The site on this MerR family transcriptional regulator from Acidithiobacillus posed a problem of mixed chemistry: a binder had to cover a helical surface rich in leucine and alanine while accommodating the charged side chains and exposed backbone around it.

Target sequence: MSSTPITVLQAEIVDDGLLCFDFGELCDLLHCAPSEALAWVQYGVIQPQGSGPQHWRFRRIDLYRARLGQRLARDLELDMAGAALAVELLERLRF

Starting minibinder, 68 residues: MTALKAFESFVDSIEGSENSKEGKRILREQLKKLKRFVEEVAKENGISEDDEGYKEVERIFKKIEKIL

Predicted starting complex, target first:
């Protein structure tokens, strides 16, 4: 069983506020189905700007957080709700 | 705290289903994994039990344990 590398937990992401990706681009970058990306939105891991999936735009921090969630779900064998909570707990530790 | 609220809502939804026992067992196993994960991260980064972030994480764990 592999553990999450410490460098993932120490990643420094500058949130400059730029809207870099639409929904399709985000899904492509995550290598995931739209239903997975929607779940990350619903669990609050990522926060789209816009009034629906066809208008959604995402920041680089959204991509980072979703990738972190994917990695935690895989490495810790969590479902998406558990992985979303893991992402939030890490952020509270502030390392 | 959107992820915590989503998690709490999920627990509430399985309370009313025929899969309640299995769902709670799965969630308890996930909570155990999360506690171990947080402990390892804290140890590797020198985060003490007095750290305000660590205290908030512990409070979140206690909150979840109450609803499981």

All structures and outcomes here were computed predictions, untested by experiment.

At the start, the binder's second helix lay across the target's leucines, its first helix met the target's Tyr43, Ala81 and Leu85, and its third covered the target's Leu89 and Leu93. A script chose the substitutions. Below, substituted residues always belong to the binder and their contact partners to the target.

Round 1 put histidine in place of Phe10, a first-helix residue with no lasting target contact. The prediction was that the target would be held more tightly. His10 grazed the target's Asp79 and Ala81, and the binder's Glu44 settled against Thr4. A polar ring may have suited the nearby carboxylate better, although such faint contacts explained little. This design became the current lead.

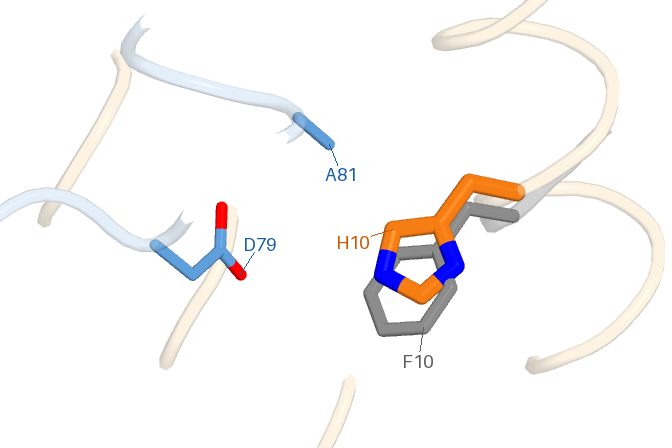
Histidine (orange) in place of Phe10 (gray), with target Asp79 and Ala81 in blue. Only one of the repeated predictions is pictured each time, with dashes for its possible hydrogen bonds; a bond that most other predictions lack is treated as absent in the text.

Round 2 tried phenylalanine in place of Glu44, which hydrogen-bonded from the second helix to the target's Thr4. Predicted affinity was on a par with the current lead, which was kept. The ring found the target's Val8, but binder residues Val41, Asn45 and Ile47 lost Phe95, possibly an even trade.

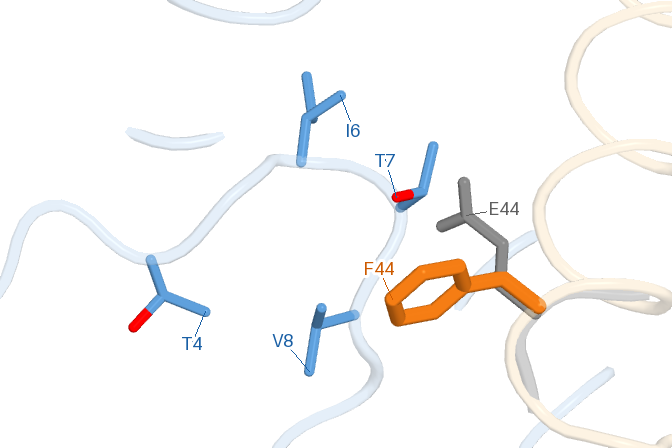
Phenylalanine in place of Glu44, with target Thr4 and Val8.

Round 3 combined glutamine in place of Leu34, isoleucine in place of Val38, serine in place of Asp51 and leucine in place of Ile60. Leu34 had rested on the target's Leu85 and Ala86, Val38 on Leu89 and Leu93, and Ile60 on Leu89 and Arg92, while Asp51 skimmed Leu93. The modelled binder held the target less firmly and was dropped. Gln34 bonded to the target's Gly82 backbone but left Leu85, Ile38 added Leu90, and Leu60 lost Arg92. Burying an amide among leucines was a plausible cost, though not one tested alone.

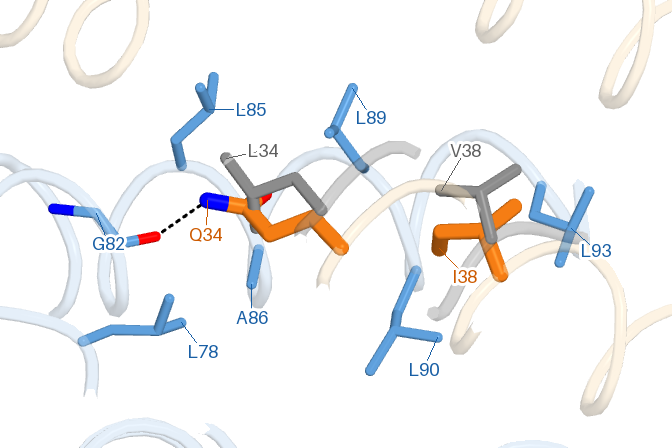
Glutamine in place of Leu34 and isoleucine in place of Val38, with target Gly82, Leu85, Ala86 and Leu89.

Round 4 isolated serine in place of Asp51, the loop residue at the edge of the target's Leu93. The target was predicted to be held equally tightly, and the current lead stood. Ser51 made no persistent contact, and this substitution alone seemed unlikely to account for the previous loss.

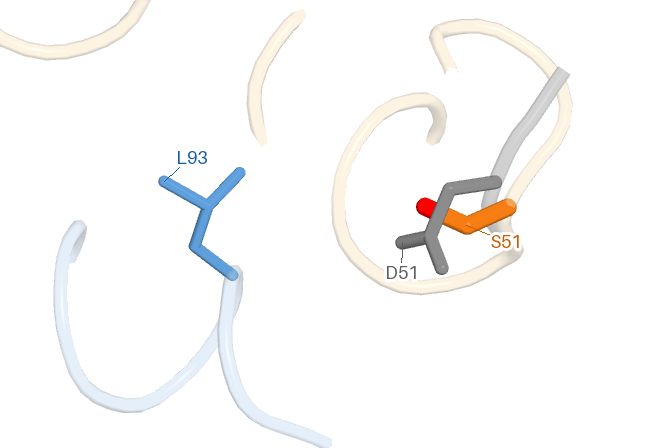
Serine in place of Asp51, with target Leu93.

Round 5 placed a hydroxyl on the second helix, with tyrosine in place of Phe37, whose ring lay against the target's Ile6, Leu72, Leu76 and Leu90. Computed affinity matched the current lead, so phenylalanine stayed. Tyr37 lost Ile6 but kept all three leucines, which probably supplied the useful packing. The binder's Lys33 exchanged its hydrogen bonds to the target backbone for a salt bridge with Glu77.

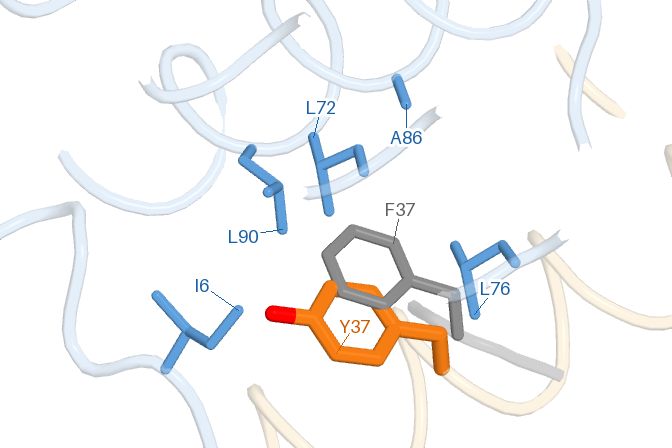
Tyrosine in place of Phe37, with target Ile6, Leu72, Leu76 and Leu90.

Round 6 tested asparagine in place of Asp51, again beside the target's Leu93. In the model the binder held on just as firmly, and nothing was carried forward. Asn51 brushed the same leucine, suggesting that the negative charge mattered little.

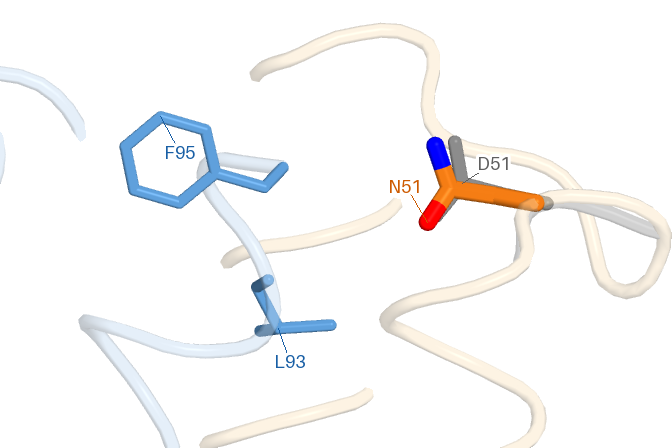
Asparagine in place of Asp51, with target Leu93 and Phe95.

Round 7 brought tryptophan in place of Phe37, asparagine in place of Glu44, glutamine in place of Glu56 and leucine in place of Ile64. Phe37 had occupied the target's leucine cluster and Glu44 had met Thr4; on the third helix, Glu56 formed salt bridges with Arg92 and Arg94, and Ile64 touched Leu85. The target was expected to be held equally tightly, leaving the current lead unchanged. Trp37 kept the leucines and added Ala86, Gln56 hydrogen-bonded to Arg92, Asn44 came free and Leu64 loosened. Either each change was tolerated or gains and losses cancelled.

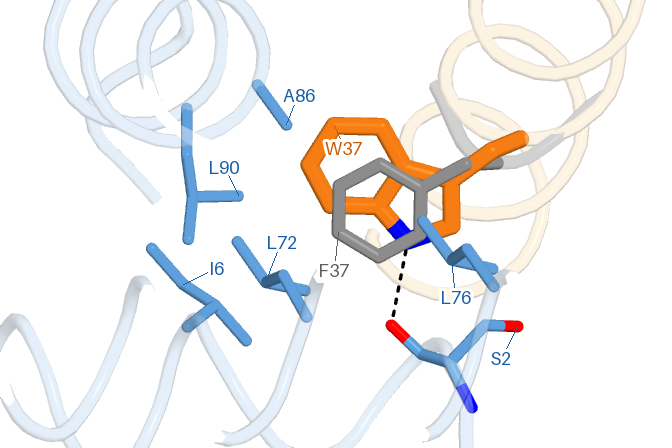
Tryptophan in place of Phe37, with target Leu72, Leu76, Ala86 and Leu90.

Round 8 introduced asparagine in place of Phe7, histidine in place of Gln30, phenylalanine in place of Asn45 and glutamine in place of Val57. On the target, Phe7 had covered Ala81 and Leu85, Gln30 had engaged Leu78 and Asp79, Asn45 had touched Phe95, and Val57 had sat on Leu89 and Leu93. The design showed a large loss in predicted affinity and was discarded. It could not be placed reliably on the target, so no new contacts could be read. Putting amides at two hydrophobic contacts was a likely, but unisolated, cause.

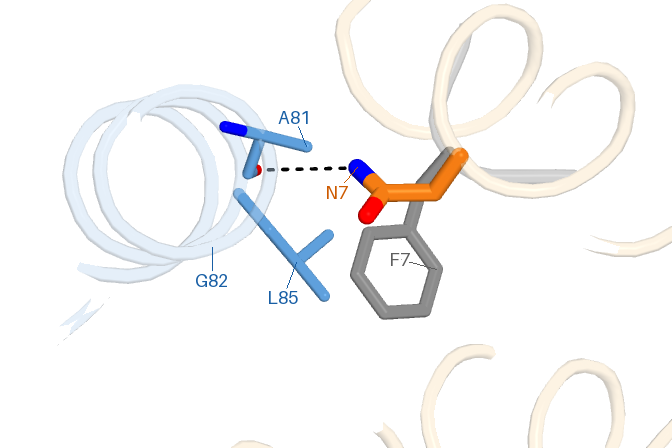
Asparagine in place of Phe7, with target Ala81, Gly82 and Leu85.

Round 9 tried tyrosine in place of Glu44, the partner of the target's Thr4. The binder was computed to hold the target just as firmly, and the current lead remained. Tyr44 lay on the target's Thr7 and Val8, while neighbouring binder residues gained Thr7 and Leu9 and gave up Phe95. As in round 2, contacts with the two ends of the target chain appeared interchangeable.

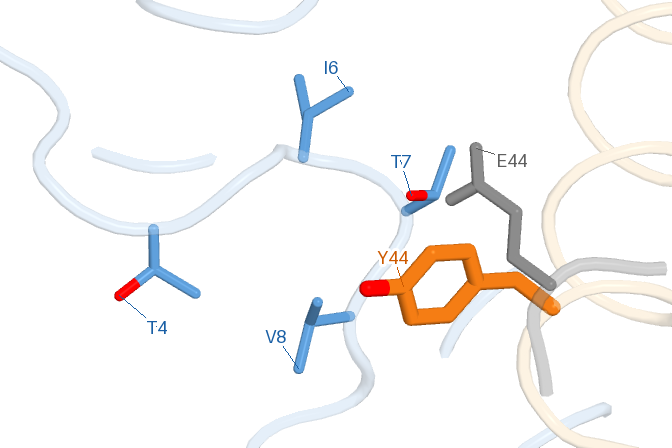
Tyrosine in place of Glu44, with target Thr4, Thr7 and Val8.

Round 10 combined tyrosine in place of Phe7, leucine in place of Gln30, tryptophan in place of Phe37 and alanine in place of Glu44. Their respective target partners had been Ala81 and Leu85, Leu78 and Asp79, the leucine cluster, and Thr4. The target was predicted to be held more weakly, and the set was rejected. Tyr7 lost Ala81, Leu30 could not hydrogen-bond to Asp79, and the binder's Val38 slipped off Leu89 and Leu93. Since Trp37 and several residues at position 44 had appeared in neutral designs, suspicion fell on positions 7 and 30.

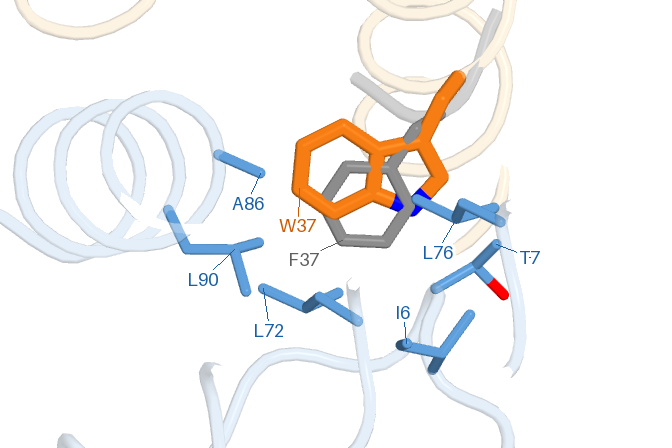
Tryptophan in place of Phe37, with target Ile6, Leu72, Leu76 and Leu90.

Round 11 reversed a charge, with arginine in place of Asp51 near the target's Leu93. Modelled affinity was level with the current lead, which was retained. Arg51 reached the backbone of the target's Arg94, amid scattered gains and losses elsewhere. With serine, asparagine and arginine all neutral, this loop position seemed to contribute little.

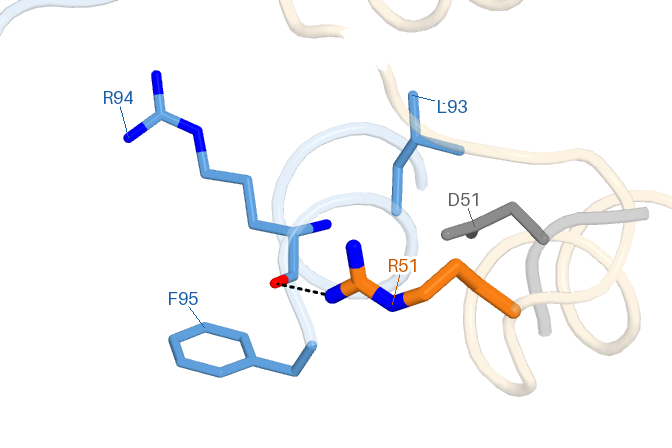
Arginine in place of Asp51, with target Leu93, Arg94 and Phe95.

Round 12 put methionine in place of His10, alanine in place of Phe37, leucine in place of Ile47 and leucine in place of Glu56. His10 had bordered the target's Asp79 and Ala81, Phe37 had filled the leucine cluster, Ile47 had touched Phe95, and Glu56 had paired with Arg92 and Arg94. The binder was predicted to hold the target far less firmly and was set aside. No trustworthy arrangement of the complex emerged. Removing the ring at position 37 may have left a cavity, but the other substitutions could have shared the blame.

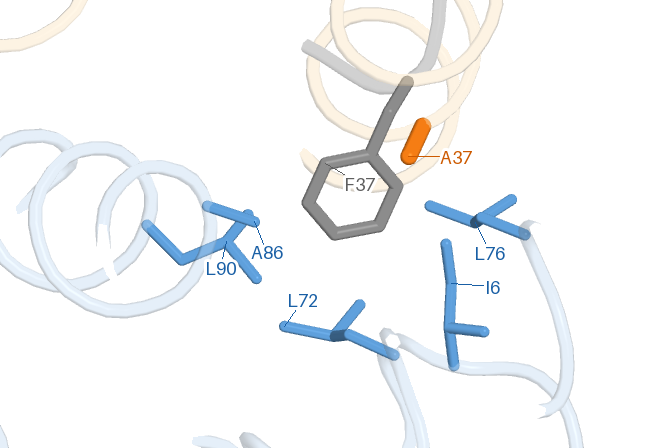
Alanine in place of Phe37, with target Leu72, Leu76 and Leu90.

Round 13 tested arginine in place of Met1, whose backbone hydrogen-bonded to the target's Glu88. The model had the target held equally tightly, so the current lead stood. Arg1 made the same bond, as might be expected of an interaction that did not use the side chain.

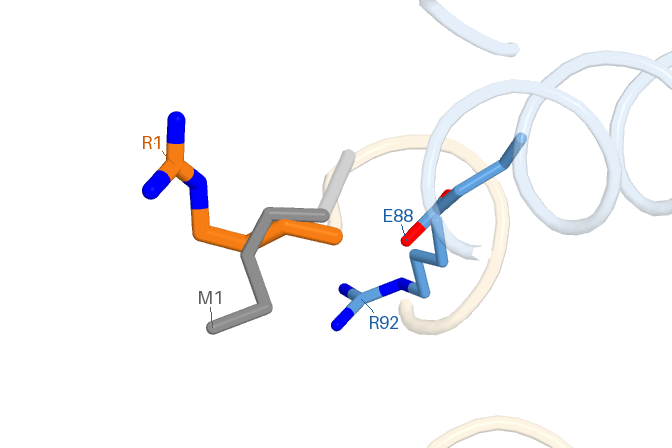
Arginine in place of Met1, with target Glu88 and Arg92.

Round 14 introduced leucine in place of Met1, arginine in place of Lys33, methionine in place of Val38 and phenylalanine in place of Tyr54. Met1 had bonded to the target's Glu88, and Lys33 to the backbone of Leu76 and Glu77 while leaning on Leu78. Val38 had touched Leu89 and Leu93, and Tyr54 only Leu93. The design showed a gain in predicted affinity and became the current lead. Leu1 lay against Glu88 and Arg92, Arg33 kept the backbone bonds, Met38 extended to Leu90, and Phe54 stayed on Leu93. Elsewhere, the binder's His10 bonded to Asp79, Phe7 reached Gly82 and Leu34 reached Leu89. Fuller hydrophobic packing was a reasonable explanation, with no single substitution earning the credit.

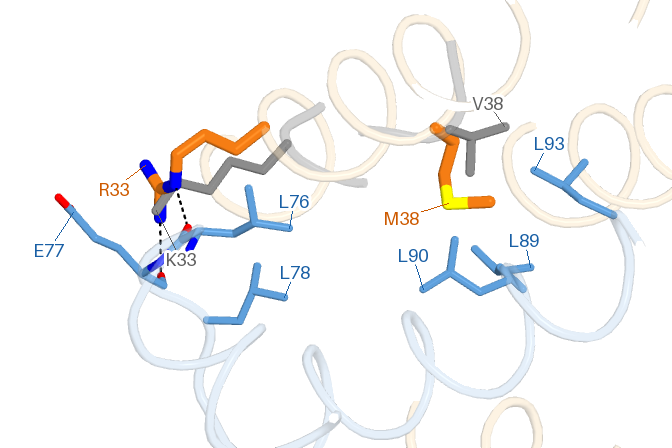
Arginine in place of Lys33 and methionine in place of Val38, with target Leu76, Glu77, Leu89, Leu90 and Leu93.

Round 15 put methionine back in place of Leu1, which rested on the target's Glu88 and Arg92. The modelled binder held the target just as firmly, and Leu1 was kept. Met1 touched only Glu88, so the preceding gain probably came from among the other three substitutions.

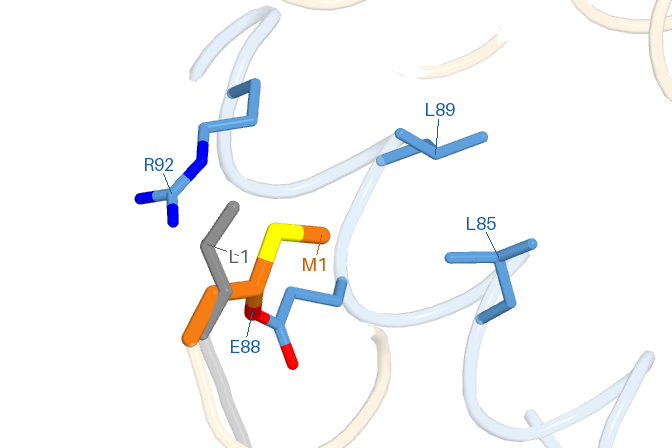
Methionine in place of Leu1, with target Glu88 and Arg92.

Round 16 combined isoleucine in place of Ala3, tyrosine in place of Arg33, glutamine in place of Leu34 and asparagine in place of Phe54. Ala3 had fitted against the target's Ala84 and Glu88, Arg33 had bonded to Leu76 and Glu77, Leu34 had covered Leu85, Ala86 and Leu89, and Phe54 had covered Leu93. The target was predicted to be held far more weakly, and the design was dropped. Ile3 and Tyr33 lacked their predecessors' hydrogen bonds, Gln34 bonded to Gly82 but left Leu89, and Asn54 scarcely reached Leu93. Both designs containing Gln34 had lost ground, hinting at a nonpolar preference there without proving it.

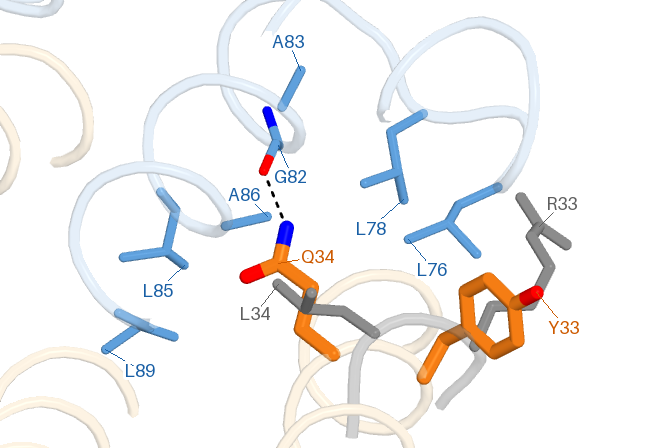
Glutamine in place of Leu34 and tyrosine in place of Arg33, with target Leu76, Gly82, Leu85 and Leu89.

Round 17 tried histidine in place of Arg33, the hydrogen-bond donor to the target's Leu76 and Glu77 backbone. Computed affinity fell relative to the current lead, so arginine stayed. His33 only grazed Leu76. It was probably too short and too weakly charged to engage this edge, whereas lysine and arginine could reach the backbone or, as lysine did in round 5, the Glu77 carboxylate.

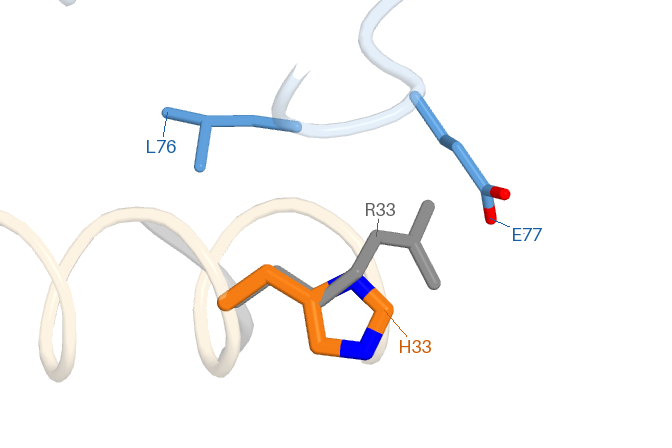
Histidine in place of Arg33, with target Leu76 and Glu77.

Round 18 put proline in place of Thr2, which met the target's Gly44 from the start of the first helix. The binder was predicted to hold the target just as firmly, and threonine was retained. Pro2 lightly touched the target's Tyr43, Gly44 and Glu88, and the backbone of the binder's Leu4 gained a bond to Glu88. Proline is often comfortable in a helix's first turn, which may explain the tolerance.

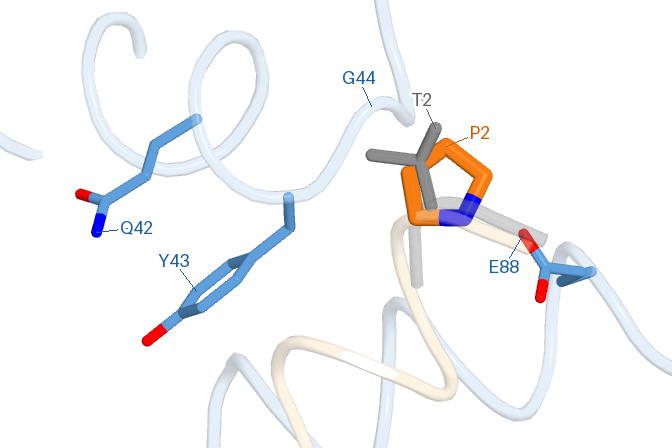
Proline in place of Thr2, with target Tyr43, Gly44 and Glu88.

The best design overall came from round 14, carrying His10 from round 1 together with Leu1, Arg33, Met38 and Phe54. Its interface was modelled with confidence, and its predicted binding was far better than that of the start.

Final sequence: LTALKAFESHVDSIEGSENSKEGKRILREQLKRLKRFMEEVAKENGISEDDEGFKEVERIFKKIEKIL

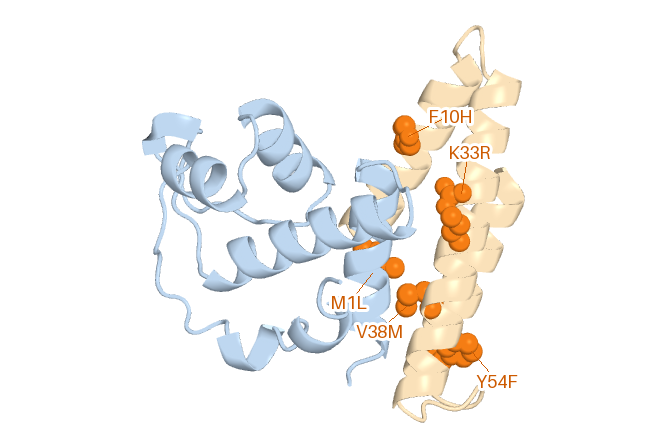
The final complex, with the target pale blue, the binder pale orange and side chains that differ from the start as orange spheres.

For this target, the predictions favored a continuous nonpolar face on the binder. An aromatic ring at position 37 covered the target's Leu72, Leu76 and Leu90, while the binder's Phe7, Leu34, Met38, Phe54 and Val57 followed the target helix from Ala81 to Leu93, supported by Ile60, Phe61 and Ile64. Along the target's stretch from Leu76 to Asp79, they favored polar binder residues: histidine at 10, a long cationic side chain at 33 and, less certainly, glutamine at 30. Binder positions 1, 2, 44 and 51 accepted the replacements tried without benefit. The predictions argued against histidine at 33 and, on the weaker evidence of combined substitutions, against removing the ring at 37 or placing amides at 7, 34, 54 or 57.